# Mutations at the interface of a minibinder and an RCK domain protein

A protein surface that mixes hydrocarbon side chains with charged groups poses a double problem: a binder must shield the former from water without leaving the latter buried and unpaired. Here the target is an RCK N-terminal domain-containing protein from an unclassified Mesorhizobium, and the binder has 63 residues. All structures and binding effects below are computed, not measured.

Target sequence: MGGGGGGGYSPPINLDKLTEKANQRIQGAFQGKQLVVFVCHRVDAGDLRRRIDASVFREREYVIVTDPALIDEECAKAGLVVCFVSKSEEHSLVDNAIKIASELKKQTIFVHASEQYSMPNYVLQFRVRNVSWAQFLEIFVG

Starting binder: SEAYRQMAIVNVRNLYIDFAEEIGDREIMREYARIEIRRSFPGMSPAQQEAVIDRVEEILANQ

The two are predicted to dock like this:
Amino acid sequence: MGGGGGGGYSPPINLDKLTEKANQRIQGAFQGKQLVVFVCHRVDAGDLRRRIDASVFREREYVIVTDPALIDEECAKAGLVVCFVSKSEEHSLVDNAIKIASELKKQTIFVHASEQYSMPNYVLQFRVRNVSWAQFLEIFVG
Amino acid sequence: SEAYRQMAIVNVRNLYIDFAEEIGDREIMREYARIEIRRSFPGMSPAQQEAVIDRVEEILANQ
């Protein structure tokens, strides 16, 4: 019987628990009342604000950033960066925000509401979680 | 669509990076990826799901 010390101990794999573990990092930023930075093109800001006002985020500290010059500063303050695309056909702001937030090691979510956004290849290397709005809210149940 | 395919690739690659070693078993890892795709992109067919996962495994094998 050749067993390495702790090698024989392994908890059962439960895929729902792995999902909860991944969500805990994002939930931790929210529970700690850290700044939530939303990033979207100006044409999407009204839609985004309407969604926020109907959600748990309406009572949290957040900003909506639409100005490219503010991306670095606001992402540095953020506990969570949330990128949003619905109607905009110009996505360089969101692409840059994903890159900057990833380089700063921030928890980064992309909320998809449009099939028209095609991620550039360089974005594939960054740690962004792509969700629908409904799934985004499910992460923050409670 | 091609946009959702690219987003799914990103999601699945992140899952592989985070959990493939912990899961260990390739078929269990692929089932987890299918669950993620179905939650985030419910319009994808099973064939599209497999293609996304195959692409991710290819990308990671070449790094």

Mutations always refer to the binder. Each candidate is made from the running best and compared with it.

## 1. I23V, Y32F, R39G

Binder Ile23 lies in helix 1, and Tyr32 and Arg39 in helix 2. Their contacts are unknown because the starting design cannot be placed reliably. Together the mutations are predicted to strengthen binding greatly, and this candidate becomes the running best.

Val23 rests on target Leu18, Phe32 covers target Leu15, Leu18 and Thr19, and Gly39 grazes target Ser132 and Gln135. Removing a hydroxyl may suit the leucine patch, and removing arginine may relieve crowding, but the contributions are not separated.

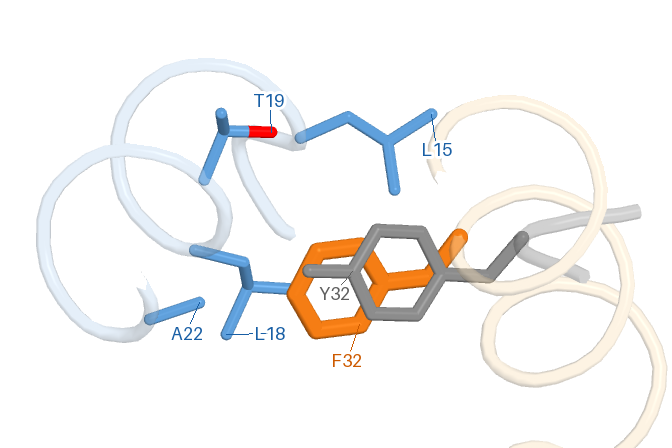
Y32F beside target Leu15, Leu18, Thr19 and Ala22, with the old side chain gray, the new one orange and target residues blue. Here and below, any dashes link polar atoms that lie close in one sampled model; only those that persist from model to model count as bonds in the text.

## 2. F19I, F32Y

Phe19 in helix 1 contacts target Leu18, Lys21 and Ala22, while Phe32 covers the leucine patch. Replacing both is predicted to weaken binding. Ile19 only brushes target Leu18 and Lys21, Tyr32 loses target Thr19, and binder Gln6 leaves target Met119. Poorer nonpolar coverage is a likely cause.

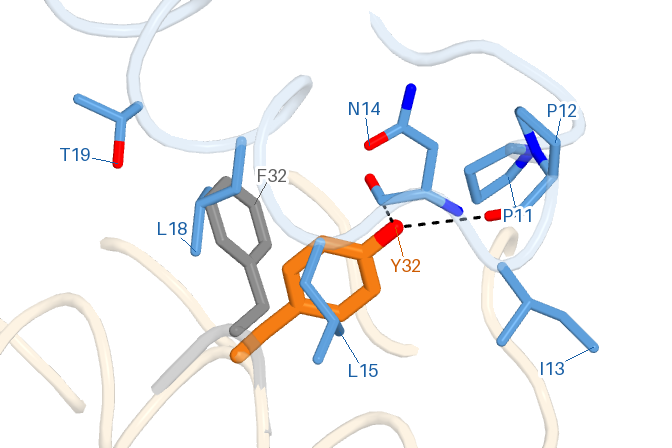
F32Y near target Leu15, Leu18 and Thr19.

## 3. Y4E, E31P

Tyr4 in helix 1 hydrogen-bonds to target His112 and touches target Glu115; Glu31 in helix 2 leans on target Leu15. Predicted binding weakens sharply, with no dependable bound arrangement. Proline may disrupt the helix, and Glu4 may repel target Glu115.

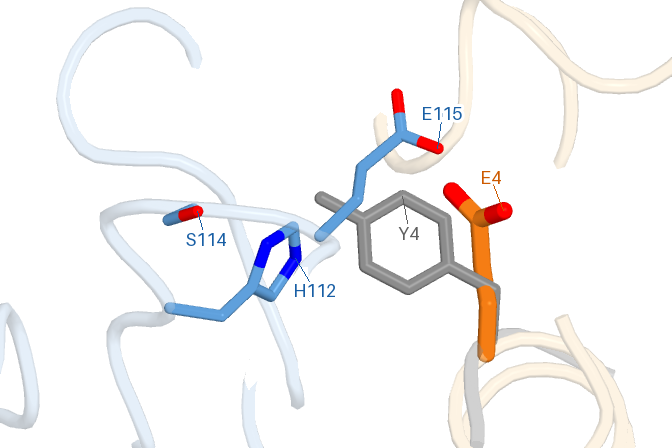
Y4E laid onto the earlier pose, near target His112, Ser114 and Glu115.

## 4. Y4F, N14Q, E22K

Along helix 1, Tyr4 bonds to target His112, Asn14 touches target Arg127, and Glu22 forms a salt bridge with target Lys21. The combination is predicted to weaken binding greatly, and placement becomes uncertain. Phe4 lacks a hydrogen-bonding hydroxyl, and Lys22 would face a like charge; either could contribute.

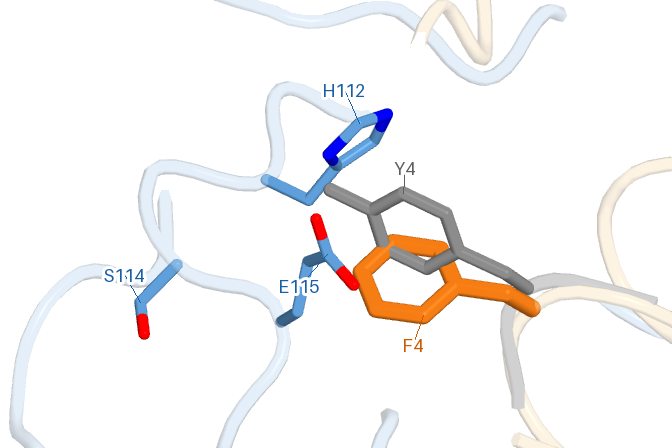
Y4F laid onto the earlier pose, beside target His112, Ser114 and Glu115.

## 5. N11R, E36D

Asn11 in helix 1 hydrogen-bonds to the backbone and side chain of target Asn130, and Glu36 in helix 2 pairs with target Arg129. Much weaker binding is predicted, without a reliable complex. Arginine probably cannot reproduce the compact amide's bonds, while aspartate shortens the acid's reach.

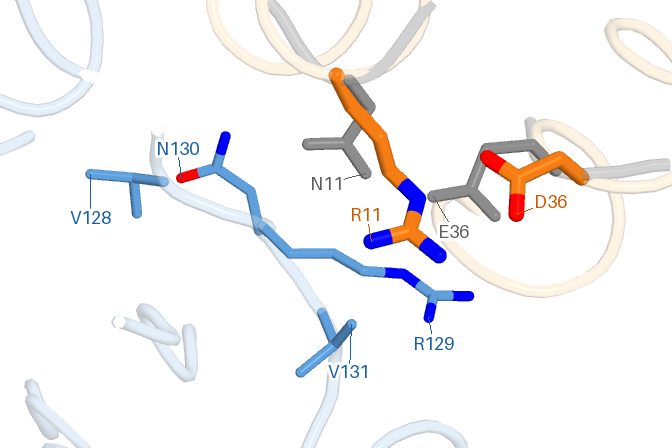
N11R and E36D laid onto the earlier pose, near target Arg129 and Asn130.

## 6. N11I, G39R

Asn11 bonds to target Asn130, while Gly39 skims target Ser132 and Gln135. These mutations are predicted to weaken binding severely, leaving the interface undefined. Isoleucine's side chain cannot hydrogen-bond, and the restored arginine may be too bulky.

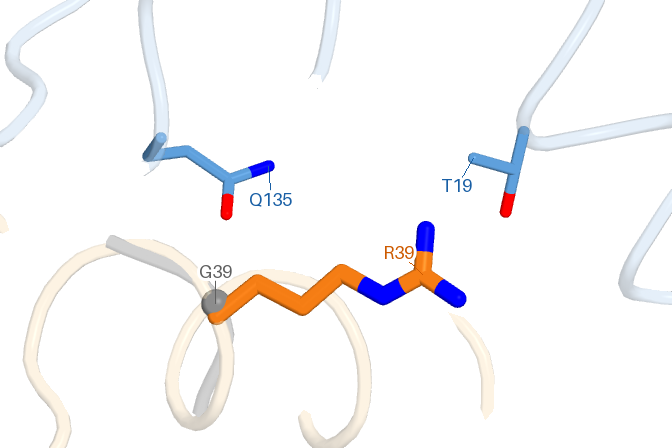
G39R laid onto the earlier pose, with target Thr19 and Gln135.

## 7. V10K, N11I

Val10 in helix 1 meets target Leu124, next to the bonds between Asn11 and target Asn130. Modelled binding is far weaker, and no convincing pose emerges. Besides removing the amide, the pair would put a charge against leucine, which is probably costly.

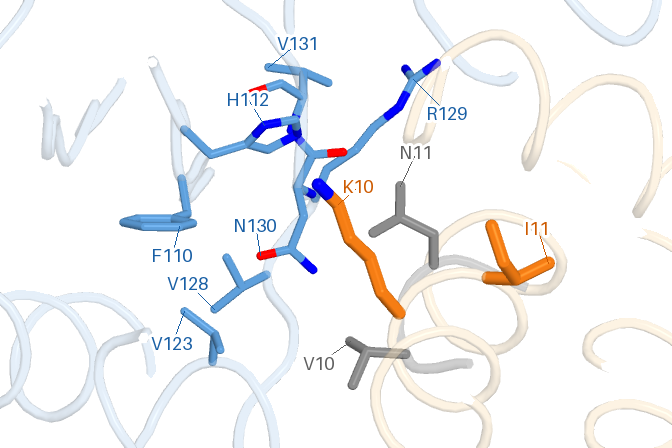
V10K and N11I laid onto the earlier pose, near target Val123, Val128 and Asn130.

## 8. N14Y, D18N, F32L

Asn14 touches target Arg127, Asp18 in helix 1 forms a salt bridge with it, and Phe32 covers the target's leucine patch. The candidate is predicted to weaken binding greatly and has no trustworthy placement. Lost charge pairing, added bulk at position 14 and reduced coverage at 32 are all plausible causes.

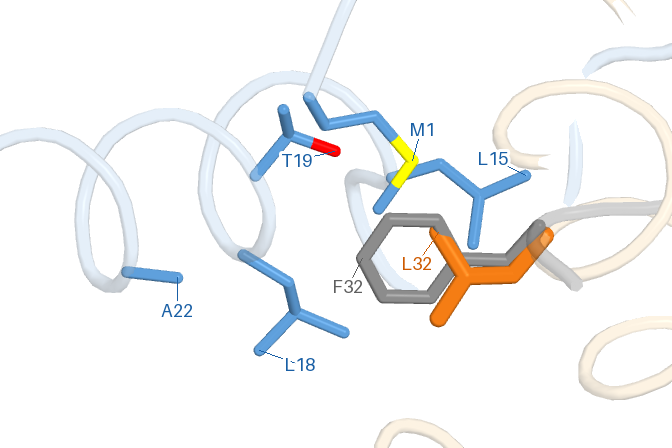
F32L near target Leu15, Leu18, Thr19 and Ala22.

## 9. M7Q, N14D

Met7 in helix 1 nestles among target Phe110, His112, Met119 and Asn130; Asn14 touches target Arg127. Predicted binding falls steeply, and the contacts cannot be assigned. Glutamine may be too polar for this pocket, and any attraction between Asp14 and the arginine appears insufficient.

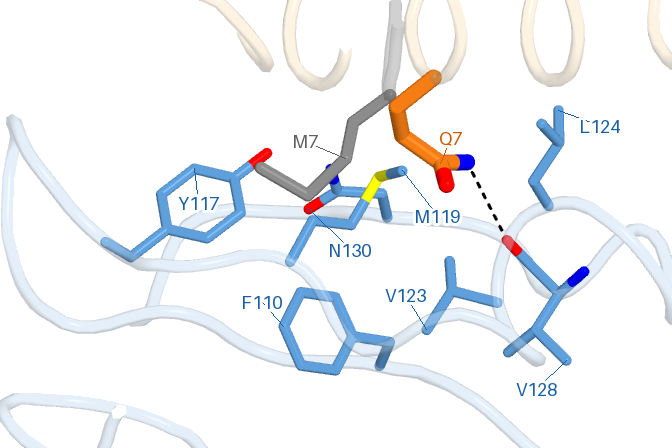
M7Q among target Phe110, Tyr117, Met119 and Asn130.

## 10. E22L, E36D

Glu22 and Glu36 pair with target Lys21 and Arg129, respectively. Changing them is predicted to weaken binding. Asp36 keeps its salt bridge, whereas Leu22 makes only glancing contact with target Ile13 and Leu18. The lost ion pair may matter, although the shorter acid could also carry a cost.

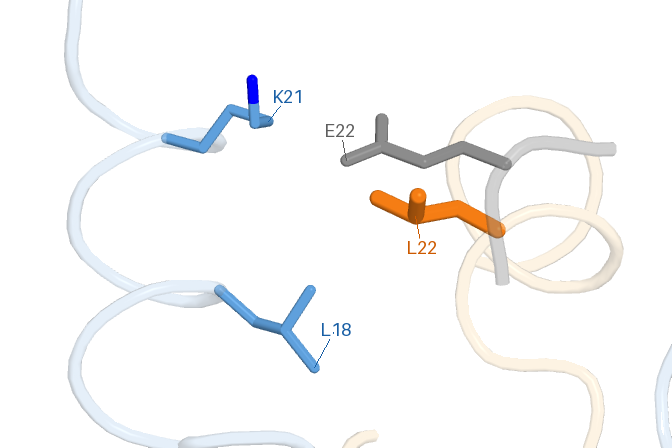
E22L beside target Leu18 and Lys21.

## 11. M7Q, I28M, F32M

Met7 occupies the pocket by target Phe110, Ile28 in helix 2 touches target Ile13, and Phe32 lies on the leucine patch. A large weakening is predicted, with no settled binding mode. Polarity in the pocket and flexible methionines replacing more rigid side chains may both loosen the fit.

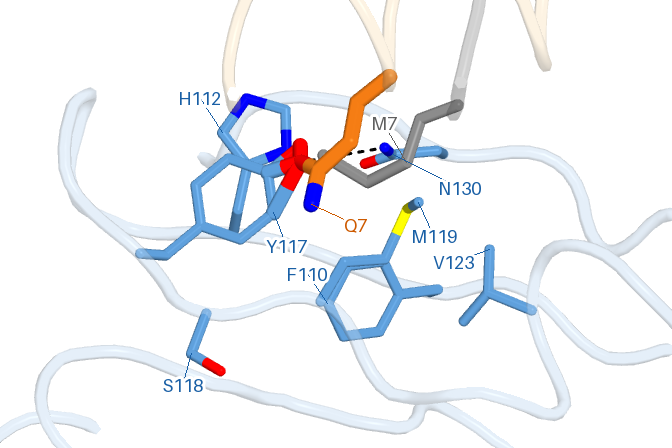
M7Q with target Phe110, His112, Met119 and Asn130.

## 12. V10I, E36D

Val10 contacts target Leu124, and Glu36 pairs with target Arg129. These mutations are predicted to weaken binding. Both interactions persist, so the contacts do not explain the result.

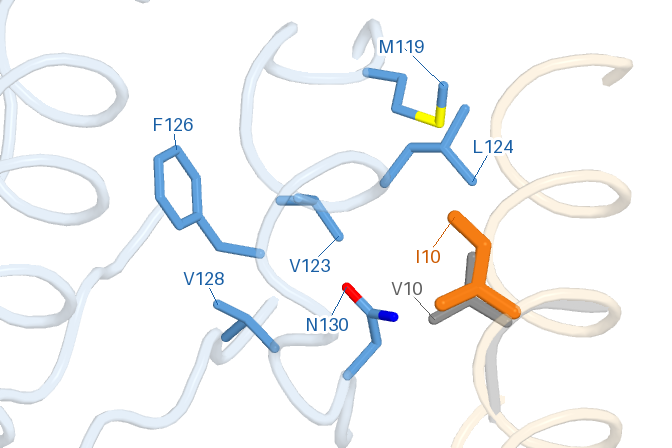
V10I near target Met119, Val123 and Leu124.

## 13. E22S, I35P

Glu22 pairs with target Lys21, and Ile35 in helix 2 rests against target Leu15. Binding is expected to weaken greatly, and the binder cannot be positioned with confidence. Serine gives up the charge, while proline probably distorts the helix.

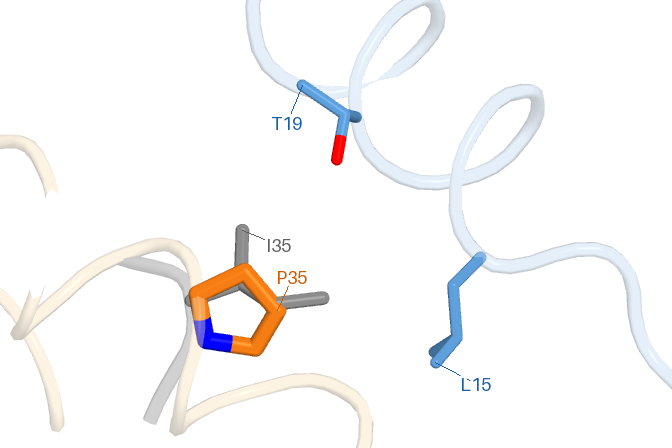
I35P laid onto the earlier pose, beside target Leu15 and Thr19.

## 14. A3R, R13K

In helix 1, Ala3 grazes target Met119, and Arg13 has no consistent partner. The pair is predicted to strengthen binding and is carried into the running best.

Arg3 lies against target Glu115 and hydrogen-bonds to its backbone, while Lys13 brushes target Leu124. These gains may outweigh the loss of Tyr4's bond to target His112 and Gln6's contact with target Met119, though neither mutation is tested alone.

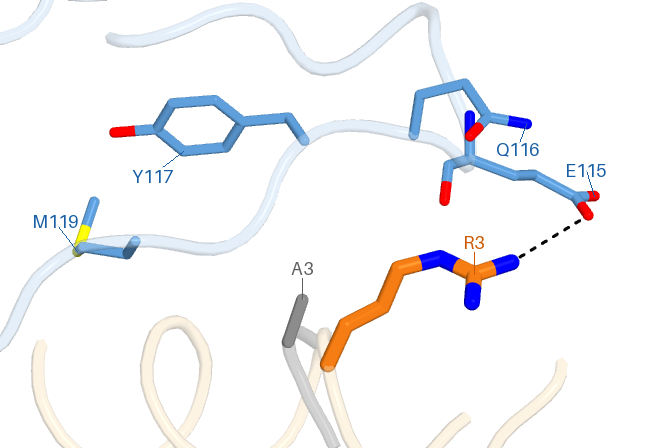
A3R near target Glu115, Tyr117 and Met119.

## 15. R3A, Q6W

Arg3 bonds to the backbone of target Glu115; Gln6 in helix 1 bonds to target Asn121 and touches target Leu124. Predicted binding strengthens, making this candidate the running best.

Trp6 spreads over target Met119, Asn121 and Leu124 and hydrogen-bonds to the Met119 backbone, while Ala3 only skims target Glu115 and Tyr117. Binder Ser1 and Tyr4 gain contacts with target Glu115 and Ser114, respectively, Lys13 bonds to the backbone of target Leu124, and Asn14 loses target Arg127. The indole, offering both a broad face and an NH donor, plausibly compensates for the arginine, but its effect is not isolated.

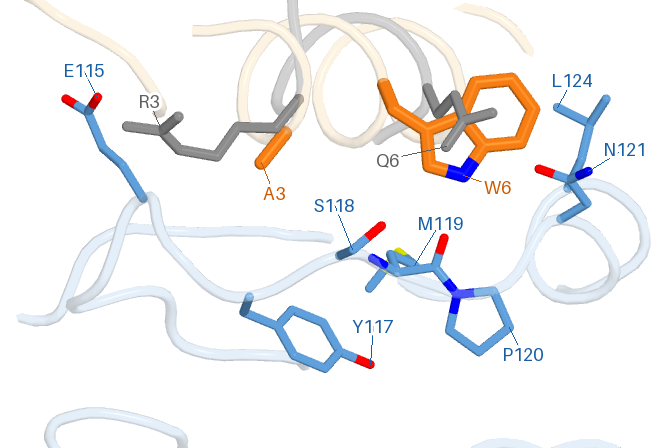
Q6W and R3A near target Glu115, Met119, Asn121 and Leu124.

## 16. K13F, E36D, F41W

Lys13 bonds to the backbone of target Leu124, Glu36 pairs with target Arg129, and the binder's loop residue Phe41 contacts target His112 and Asn130. The trio is predicted to weaken binding greatly, with no credible complex. Phe13 has no side-chain donor, and Trp41 may crowd its site.

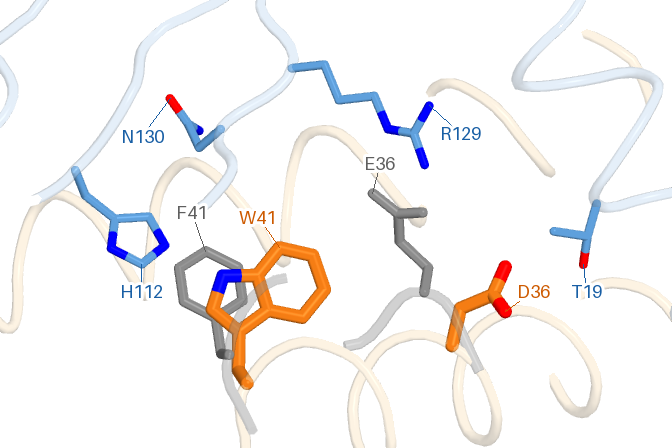
E36D and F41W laid onto the earlier pose, near target His112, Arg129 and Asn130.

## 17. L15Y, F19Q, I35V

Binder Leu15 in helix 1 grazes target Ala22, Phe19 covers target Leu18, Lys21 and Ala22, and Ile35 meets target Leu15. Computed binding is much weaker, and the pose is unresolved. Gln19 and Val35 likely thin the nonpolar face, while Tyr15 may not fit.

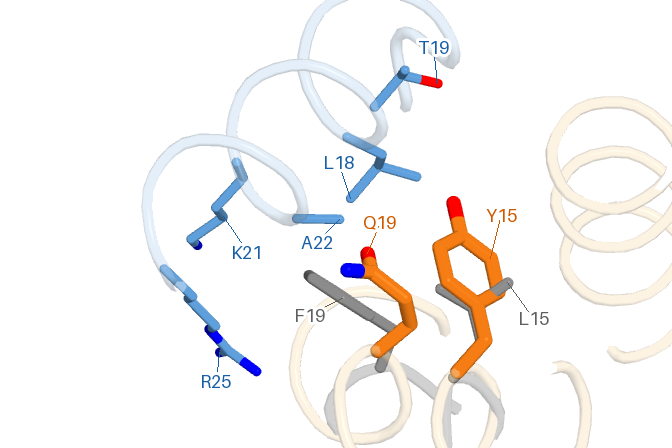
F19Q and L15Y laid onto the earlier pose, near target Leu18, Lys21 and Ala22.

## 18. W6Q, M7F

Trp6 spans target Met119, Asn121 and Leu124, and Met7 fills the adjacent pocket. Replacing both is predicted to weaken binding greatly.

Gln6 retains only a contact with target Met119. Phe7 gains target Pro120 and Val123 but loses target His112 and the backbone bond to target Asn130. Binder Ser1 and Tyr4 lose contacts, although Asn14, Gly39 and Ser40 gain some. The rigid ring, the missing indole or both may shift the start of helix 1.

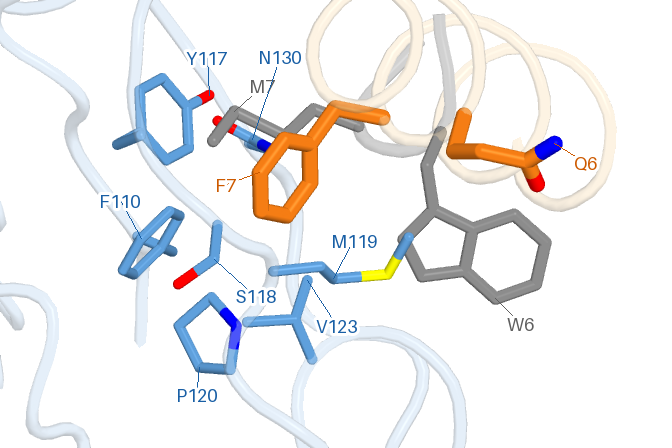
M7F and W6Q among target Phe110, Tyr117, Met119 and Asn130.

## What the predictions favor

Candidate 15 is the best overall. It carries Q6W, R13K, I23V, Y32F and R39G, has a confidently modelled interface, and is predicted to bind far more strongly than the starting design.

Final binder: SEAYRWMAIVNVKNLYIDFAEEVGDREIMREFARIEIRGSFPGMSPAQQEAVIDRVEEILANQ

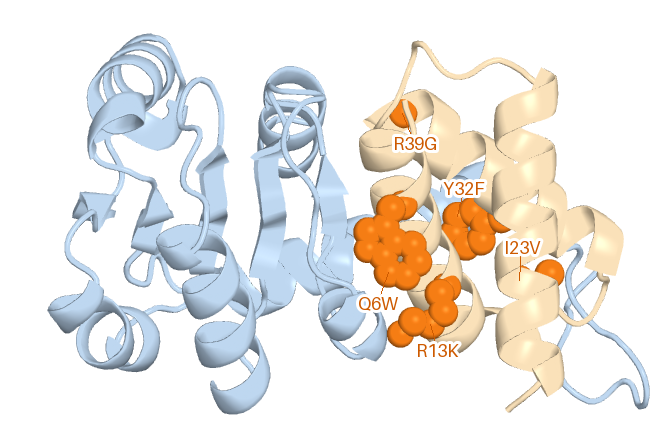
The final complex, with the target pale blue, the binder pale orange and side chains that differ from the start as orange spheres.

The predictions favor two nonpolar contact regions. Binder Phe19 and Phe32, supported by the branched Val23, Ile28 and Ile35, cover the patch around target Leu15 and Leu18. Flexible Met7, with aromatic Tyr4, Trp6 and Phe41, fits the region around target Phe110, His112 and Met119, while small Val10 meets target Leu124.

The favored polar groups are a short amide at binder position 11 for target Asn130, a donor at 13 for the backbone of target Leu124, and acids facing the target's basic residues. Asp18 pairs with target Arg25 and Arg127, Glu22 with target Lys21, and Glu36 with target Arg129.

Because the mutations come in groups, rules for single positions remain inferences. Within that limit, the predictions favor keeping position 39 small and avoiding proline in helix 2, polar replacements at 7, 10, 19 and 32, loss of the amide at 11, and removal or shortening of the paired acids.